# A nanobody against an mRNA interferase

The target was an mRNA interferase from Holophagaceae: MTSDFQKCSRGEIWLLDWNPRRGSEQGGFRPGLIIQSDLGNHAEGARTTVVVPLTTQGRAYAFYVPIPKGKENGLPADSWANATQIFTVDKSRLTKRLGKATPVQMKALAEALSAVLDF

The starting nanobody, numbered sequentially along its chain: QVQLVESGGGLVQPGGRLRLSCAASGFTDDFDIMQWYRQSPGTERELVAAIYGQNGGTDYGDSVKGRFTISRDNAKTTVYLEMNSLKPEDTATYYCSAVHDYKRYWGRGTQVTVSS

Here is the predicted structure of the unmutated complex.
């Protein structure tokens, strides 16, 4: 049995392949921020995780959480997490770990997600 | 120009073994991830195994876990798929894929046939 391989964790920012296998409107590579709990991410045999896409086209839109470019997050440009878009993705789409969002950013995102989902 | 060349496919009996190779050239840096996919006629490509360039982490499809092993040659940009305990349902064209610099590359594929 292979030991612990590269595991994704909540708060990490990964480059995702939004692959033509699912259609073309989201073709190419874009960062995503992992929001699934690590209980789920690290479960034995877990094949999926849950992400929110990062976009450079954010503004003062409702439920967009700013994630400015920084050394700790590896983003190529100032970005926003779009809390209105929540995707379950196969871990095979995670191609490269870029970095992490800060705890403050994760708290802001949790609040936005709660509002979007009416929790 | 990135090129991926698979080799090692062939005809083998159930319970047999094969080793596939994917030789990569044209990378300026290490790959982000290399993956093996397979496809049978009338189906979509499915992930078989993956290996990350950053830390050597690996992942496997459920149907091959414990039977297949992905590895890489540190001296070359070559990735291997060791296939043991082969079953007729493993019959497929196997494709190597690599991601580097925001692009995905595919090899031409190599045929694996598991039959009596």
């Amino acid at each position: 049995m292979t030991s612990d391989f590269q595991k994704c964790s909540r708060g990490e920012i990964w480059l995702l392949d939004w692959n033509p296998r699912r259609g073309s409107e989201q073709g190419g590579f874009r960062p995503g921020l992992i929001i699934q709990s690590d209980l789920g991410n690290h479960a034995e045999g877990a094949r999926t995780t849950v992400v929110v896409p990062l976009t450079t086209q954010g503004r003062a839109y409702a439920f967009y959480v700013p994630i400015p470019k920084g050394k700790e997050n590896g983003l190529p440009a100032d970005s926003w997490a779009n809390a209105t878009q929540i995707f379950t993705v196969d871990k095979s789409r995670l191609t490269k770990r870029l970095g992490k969002a800060t705890p403050v950013q994760m708290k802001a995102l949790a609040e936005a997600l709660s509002a979007v989902l009416d929790f | 120009q990135v090129q991926l060349v698979e080799s090692g496919g062939g005809l083998v009996q159930p319970g047999g073994r094969l080793r596939l190779s994917c030789a990569a050239s044209g990378f300026t840096d290490d790959f982000d991830i290399m993956q093996w996919y397979r496809q049978s006629p009338g189906t979509e490509r499915e992930l078989v195994a993956a290996i990350y360039g950053q830390n050597g982490g690996t992942d496997y499809g459920d149907s091959v876990k414990g039977r297949f092993t992905i590895s890489r040659d540190n001296a070359k940009t070559t990735v291997y798929l060791e296939m043991n305990s082969l079953k007729p349902e493993d019959t497929a064209t196997y494709y190597c894929s690599a991601v580097h610099d925001y692009k995905r590359y595919w090899g031409r594929g190599t045929q694996v046939t598991v039959s009596s």

Every structure and binding outcome here was predicted by computation, and none was measured.

## 1. Y52L and R104Y

Variant Y52L with R104Y brought a large loss in predicted affinity against our template, the starting design. The binder's Tyr52, in CDR2, had rested against target Gln6, Trp14 and Thr95 and hydrogen-bonded to the Leu94 backbone. Its Arg104, in CDR3, had formed a salt bridge with target Asp17. Leucine cannot supply that bond, nor tyrosine that charge, but the variant could not be placed reliably.

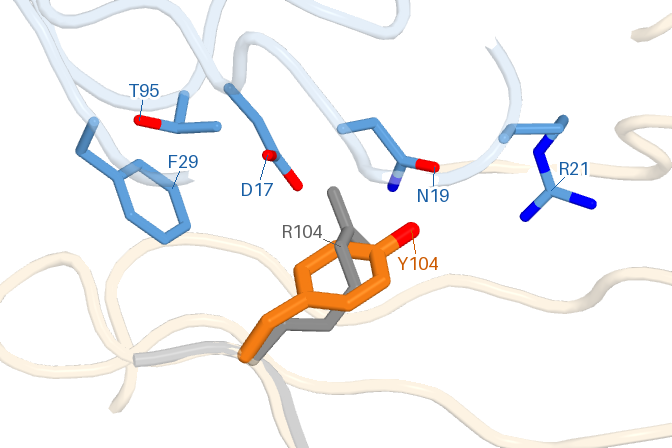
R104Y overlaid on the earlier pose near target Asp17 and Phe29, with the old side chain gray, the new orange and target residues blue. These views use one predicted model apiece and draw its polar contacts as dashes; the text goes by what most predictions agree on, which may be fewer bonds.

## 2. I33R and Y52L

We tried I33R with Y52L, and modelled binding dropped sharply. The binder's Ile33, in CDR1, had leaned on target Thr95, so this put a charge at a nonpolar contact while again removing tyrosine's hydroxyl. No dependable pose emerged to separate the effects.

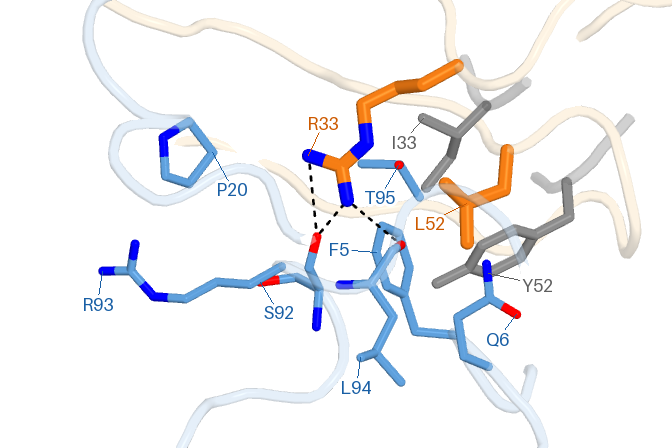
Y52L and I33R near target Phe5, Leu94 and Thr95.

## 3. I33Q and Y52E

The I33Q, Y52E form performed far worse than the template in prediction. Its placement was uncertain, but glutamate cannot normally donate a hydrogen bond to a backbone carbonyl, and glutamine offers target Thr95 less nonpolar surface.

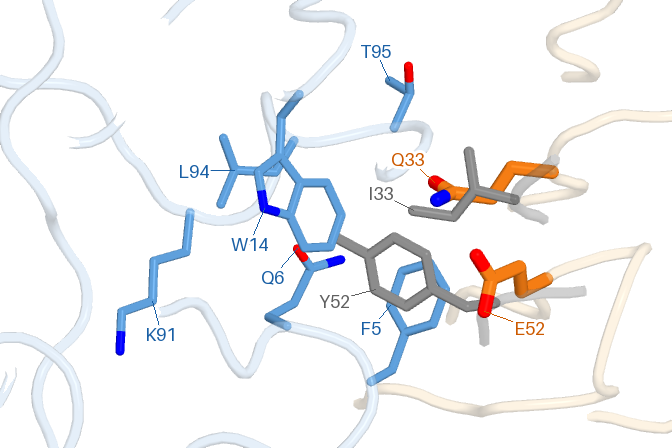
Y52E and I33Q near target Trp14, Leu94 and Thr95.

## 4. Y52R and G57A

Given Y52R and G57A, the variant was expected to surpass the template in binding, and it became the new template. Binder Arg52 hydrogen-bonded to the target backbone at Phe5, Lys91 and Leu94 and lay against Phe5 and Trp14. Arginine's long chain, tipped with hydrogen-bond donors, plausibly suits such a site. Binder Ala57 met target Asp4 and Phe5, where glycine had only grazed the surface.

The pose shifted too. Binder Ile33 and Ala50 reached target Phe5, while binder Gln35 and Leu47 left target Ser92.

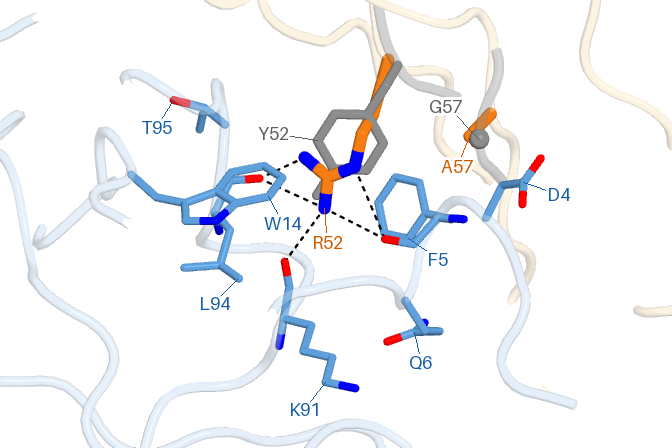
Y52R and G57A near target Phe5, Trp14, Lys91 and Leu94.

## 5. D32Q and D59S

Variant D32Q with D59S showed a large predicted loss of affinity and no trustworthy pose. Binder Asp32 had sat against target Thr95 and Lys96. Binder Asp59 had touched target Phe5, hydrogen-bonded to Gln6 and paired with Arg47. Both edits removed negative charge beside positive target residues, a possible explanation.

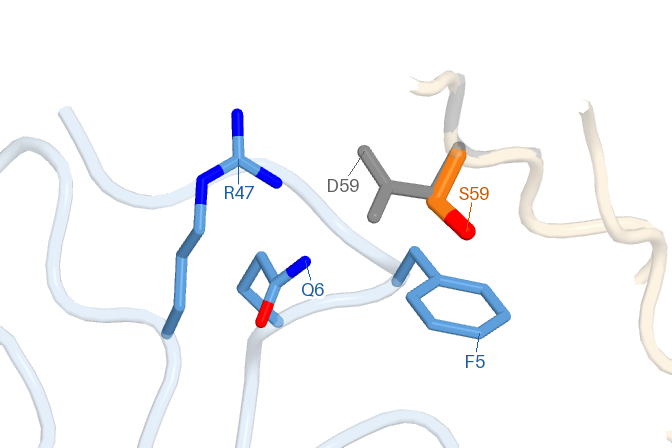
D59S overlaid on the earlier pose near target Phe5, Gln6 and Arg47.

## 6. N55H and Y102V

When we tried N55H with Y102V, binding fell in the model. In CDR3, binder Val102 kept target Phe29 but lost tyrosine's contact with Leu15, probably for lack of reach. Binder His55 found no stable partner where asparagine had brushed target Asp4, and neighboring Gln54 let go of target Lys96 and Arg97.

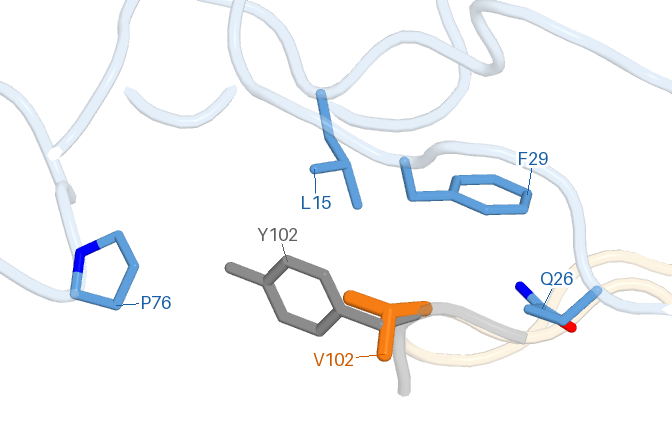
Y102V near target Leu15 and Phe29.

## 7. A57R and V99L

The A57R, V99L form was predicted to bind far worse than the template. Binder Ala57 had fitted against target Asp4 and Phe5, and binder Val99, in CDR3, against target Phe29 and Thr95. Either larger side chain may have crowded its site, though no reliable structure showed this.

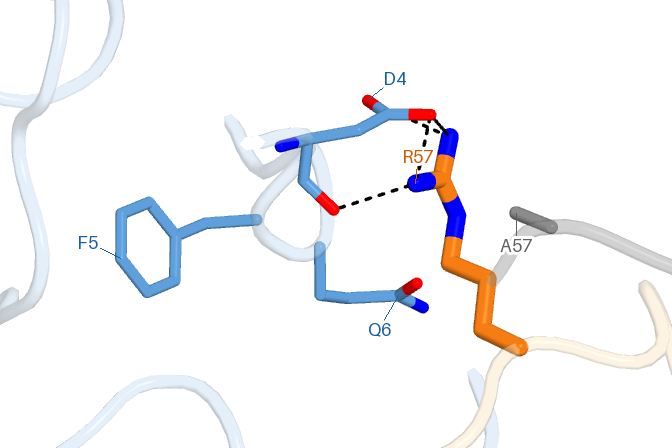
A57R near target Asp4, Phe5 and Gln6.

## 8. I33Y and A50L

With I33Y and A50L, expected binding fell far short of the template's. Both binder positions left target Phe5: Tyr33 lay against target Leu94 and Thr95, and Leu50 against Ser92. Binder Arg52 also lost its bond to the Phe5 backbone. Despite new contacts elsewhere, the added bulk seemed to disrupt the fit around Phe5.

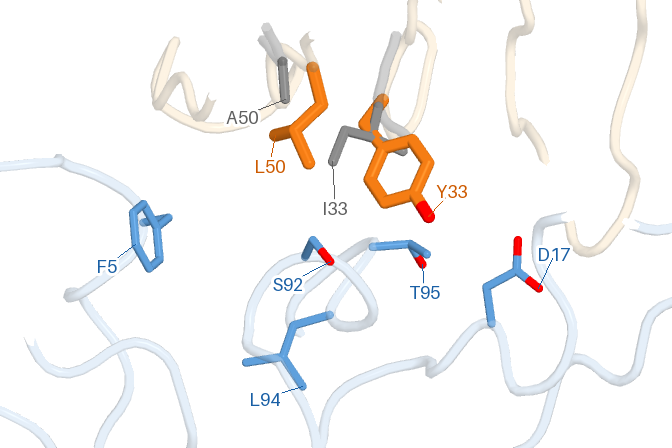
I33Y and A50L near target Phe5, Ser92, Leu94 and Thr95.

## 9. V99A and Y102W

Variant V99A with Y102W gained predicted affinity, and we carried both edits forward. Binder Trp102 kept target Leu15 and Phe29 and extended to Pro31 and Pro76, so its broader ring appeared to cover this nonpolar patch more fully. Binder Ala99 retained valine's contacts with target Phe29 and Thr95. Binder Arg104 gained target Pro20, although binder Gln54 lost target Lys96 and Arg97.

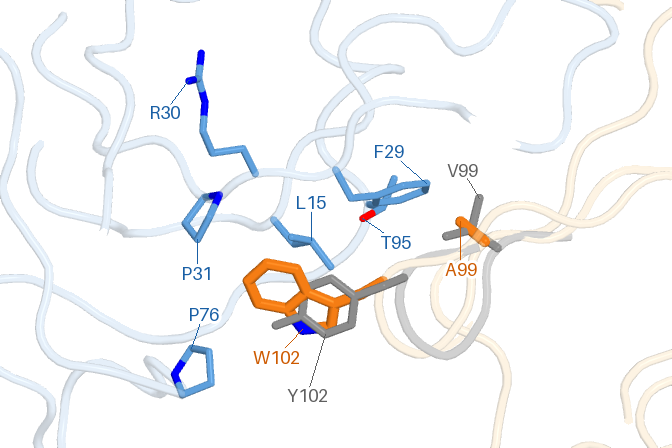
Y102W and V99A near target Leu15, Phe29, Pro31, Pro76 and Thr95.

## 10. R52S and N55H

We tried R52S with N55H, and computed binding dropped steeply. Binder Ser52 only skimmed target Phe5 and Gln6, apparently too short for the backbone sites arginine had reached. Binder His55 again made no lasting contact.

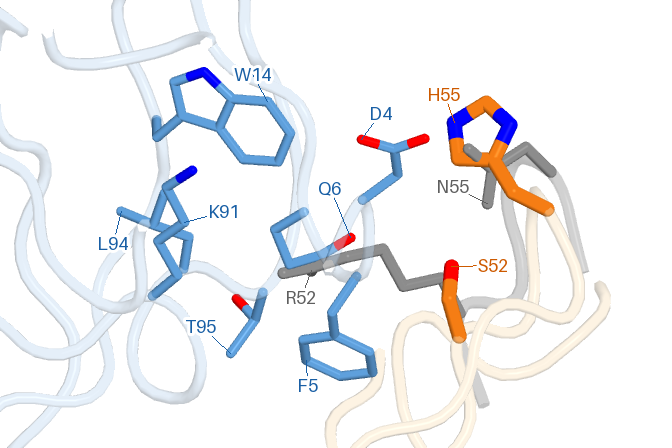
R52S and N55H near target Asp4, Phe5, Lys91 and Leu94.

## 11. D59L and R104L

The D59L, R104L form performed far worse than the template in the model. Binder Leu59 still touched target Phe5 and Gln6, but the Gln6 hydrogen bond and Arg47 salt bridge were gone. Binder Leu104 lay against target Asn19 and Phe29 and lost the Asp17 pairing. Nonpolar contact, even with a new bridge from binder Glu44 to target Arg22, seemed a poor substitute.

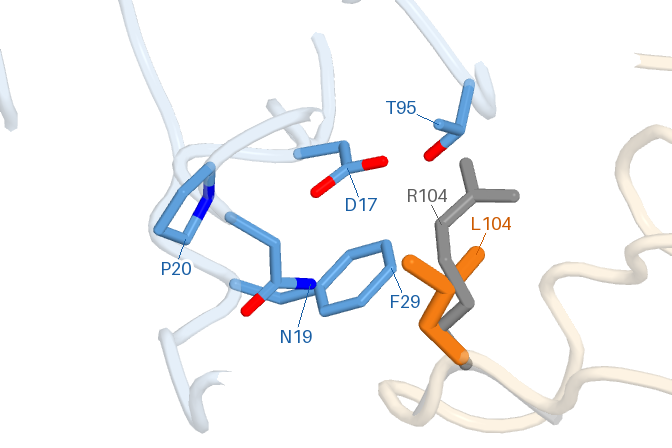
R104L near target Asp17, Asn19 and Phe29.

## 12. R52Y and W102Y

Given R52Y and W102Y, the variant was expected to fall short of the template. Binder Tyr52 kept the bond to target Leu94 but lost those to Phe5 and Lys91, and binder Tyr102 no longer reached target Pro31 or Pro76. Restoring these starting residues thus undid contacts that had accompanied both earlier gains.

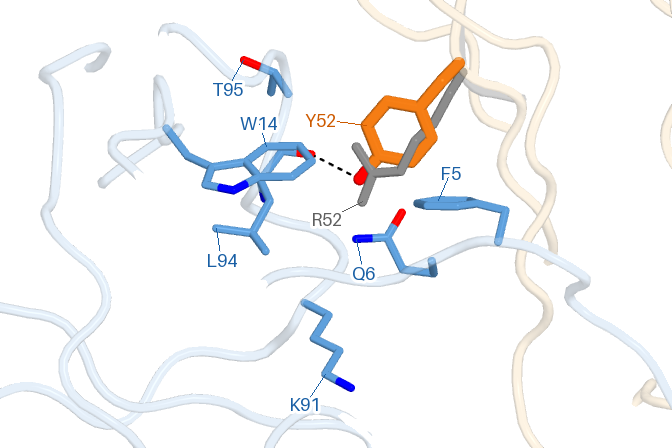
R52Y near target Phe5, Gln6, Lys91 and Leu94.

## 13. G53S and W102F

Variant G53S with W102F lost predicted affinity. Binder position 53 had no steady partner before or after. Binder Phe102 held target Leu15 and Phe29 but missed both prolines. That again suggested ring size mattered, although a cost from the serine could not be excluded.

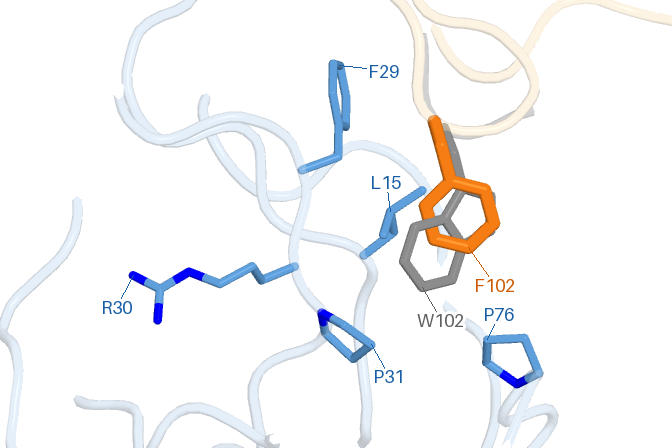
W102F near target Leu15, Phe29, Pro31 and Pro76.

## 14. I33L and A57G

We tried I33L with A57G, modelled binding rose, and this became the template. Binder Leu33 kept isoleucine's partners, target Phe5 and Thr95, while the restored Gly57 only grazed target Asp4 and Phe5. Binder Gln54 regained target Lys96 and the Arg97 backbone, and binder Arg52 now also leaned on target Leu94. The loop may have settled better, but neither edited residue's own contacts explained the gain.

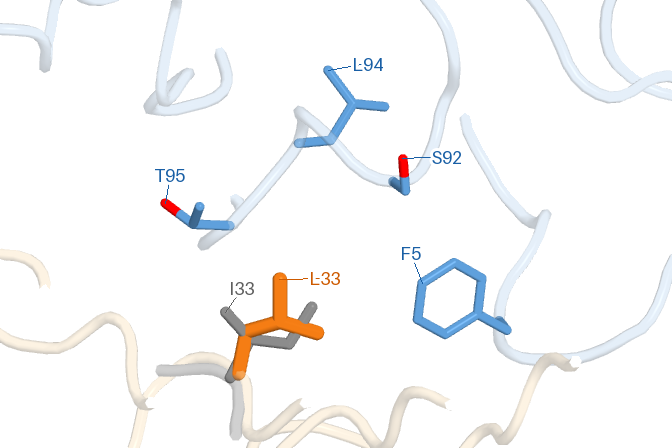
I33L near target Phe5, Leu94 and Thr95.

## 15. R52V and N55K

The R52V, N55K form was predicted to bind far worse than the template, and its position was unresolved. Valine's side chain cannot make the hydrogen bonds of binder Arg52. Lysine replaced binder Asn55, which by now hydrogen-bonded to the backbone of target Asp4.

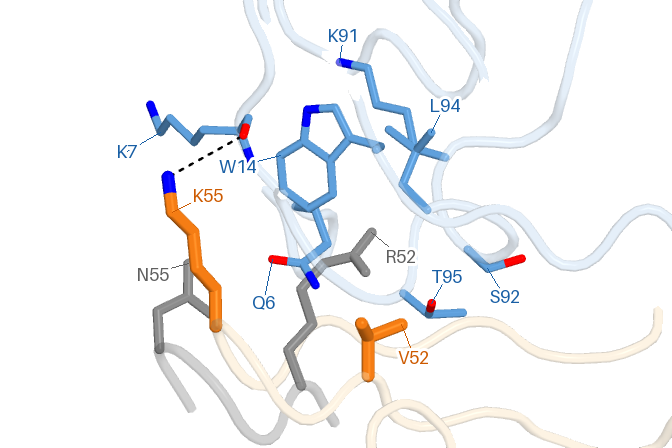
R52V and N55K near target Gln6, Trp14, Lys91 and Leu94.

## 16. R52K and G57D

With R52K and G57D, expected binding fell well below the template's. Binder Lys52 kept the positive charge and still touched target Phe5, yet hydrogen-bonded only to the Leu94 backbone. This suggested that arginine's broad, forked tip mattered beyond its charge. Binder Asp57 made only glancing contact with target Phe5 and Lys7, and binder Asn55 lost target Asp4.

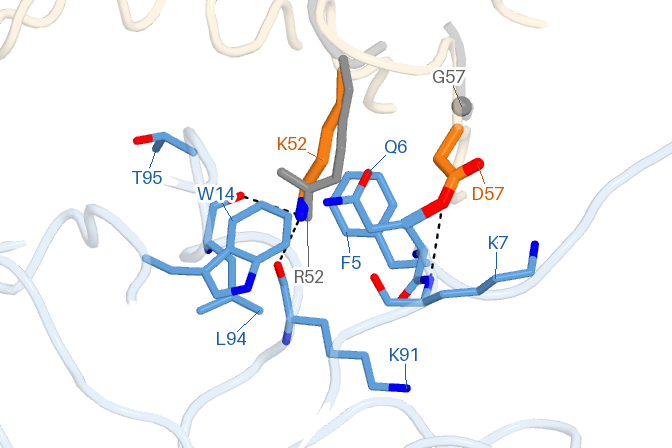
R52K and G57D near target Phe5, Lys7, Lys91 and Leu94.

## 17. R52Q and R104F

Variant R52Q with R104F suffered a large loss in predicted affinity and yielded no credible pose. Glutamine is shorter than binder Arg52 and has fewer donors, and phenylalanine cannot form binder Arg104's salt bridge to target Asp17. Either could have been responsible.

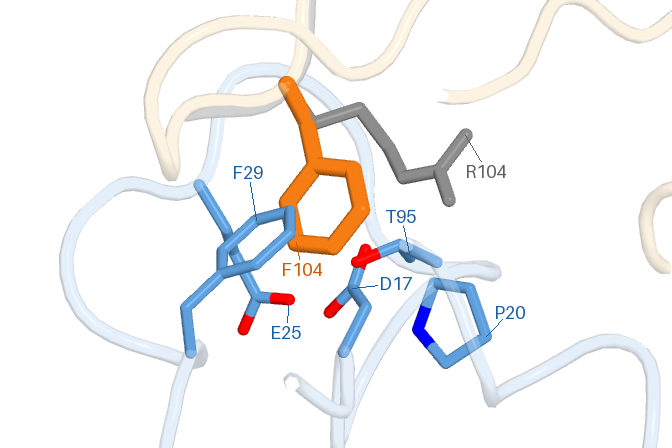
R104F overlaid on the earlier pose near target Asp17, Pro20 and Phe29.

## 18. Q35E and N55R

We tried Q35E with N55R, and binding dropped sharply in the model. Binder Arg55 only brushed target Asp4, despite their opposite charges, and lost asparagine's backbone bond. Binder Glu35 stayed marginal, like the glutamine before it, near target Ser92 and now Arg21. Binder Gln54 lost target Lys96 and Arg97, and new contacts from binder Tyr37 and Gly56 apparently did not compensate.

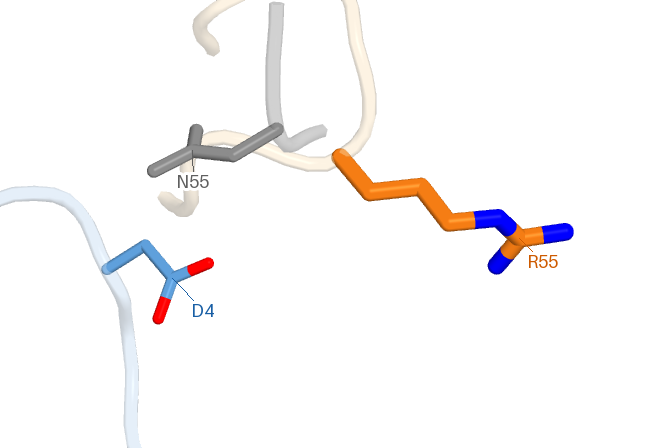
N55R near target Asp4.

## What this target wants from a binder

The best design was variant 14, carrying I33L, Y52R, V99A and Y102W. It had a confidently modelled interface and was predicted to bind far better than the start.

Its sequence was: QVQLVESGGGLVQPGGRLRLSCAASGFTDDFDLMQWYRQSPGTERELVAAIRGQNGGTDYGDSVKGRFTISRDNAKTTVYLEMNSLKPEDTATYYCSAAHDWKRYWGRGTQVTVSS

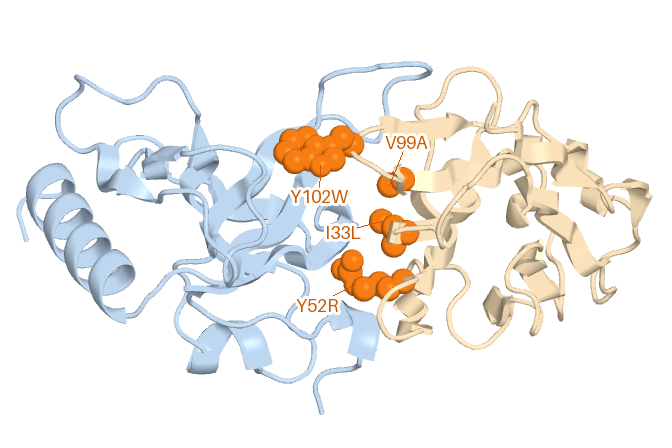
The final complex, with the target pale blue, the binder pale orange and side chains that differ from the start as orange spheres.

The edits came in pairs, so single-position lessons remain inferences. The predictions favored arginine at binder position 52, bonding to the target backbone at Phe5, Lys91 and Leu94, and tryptophan at 102, spanning target Leu15, Phe29, Pro31 and Pro76. They favored keeping the binder's Asp59 opposite target Arg47, Arg104 opposite target Asp17, and Asn55 and Gln54 at the target's Asp4 and Arg97 backbones.

Around target Phe5, Phe29 and Thr95, they favored modest side chains on the binder: leucine at 33, alanine at 50 and 99, and glycine at 57. They weighed against more bulk at those positions, against removing either charge pair, and against every replacement tried for Arg52, even lysine.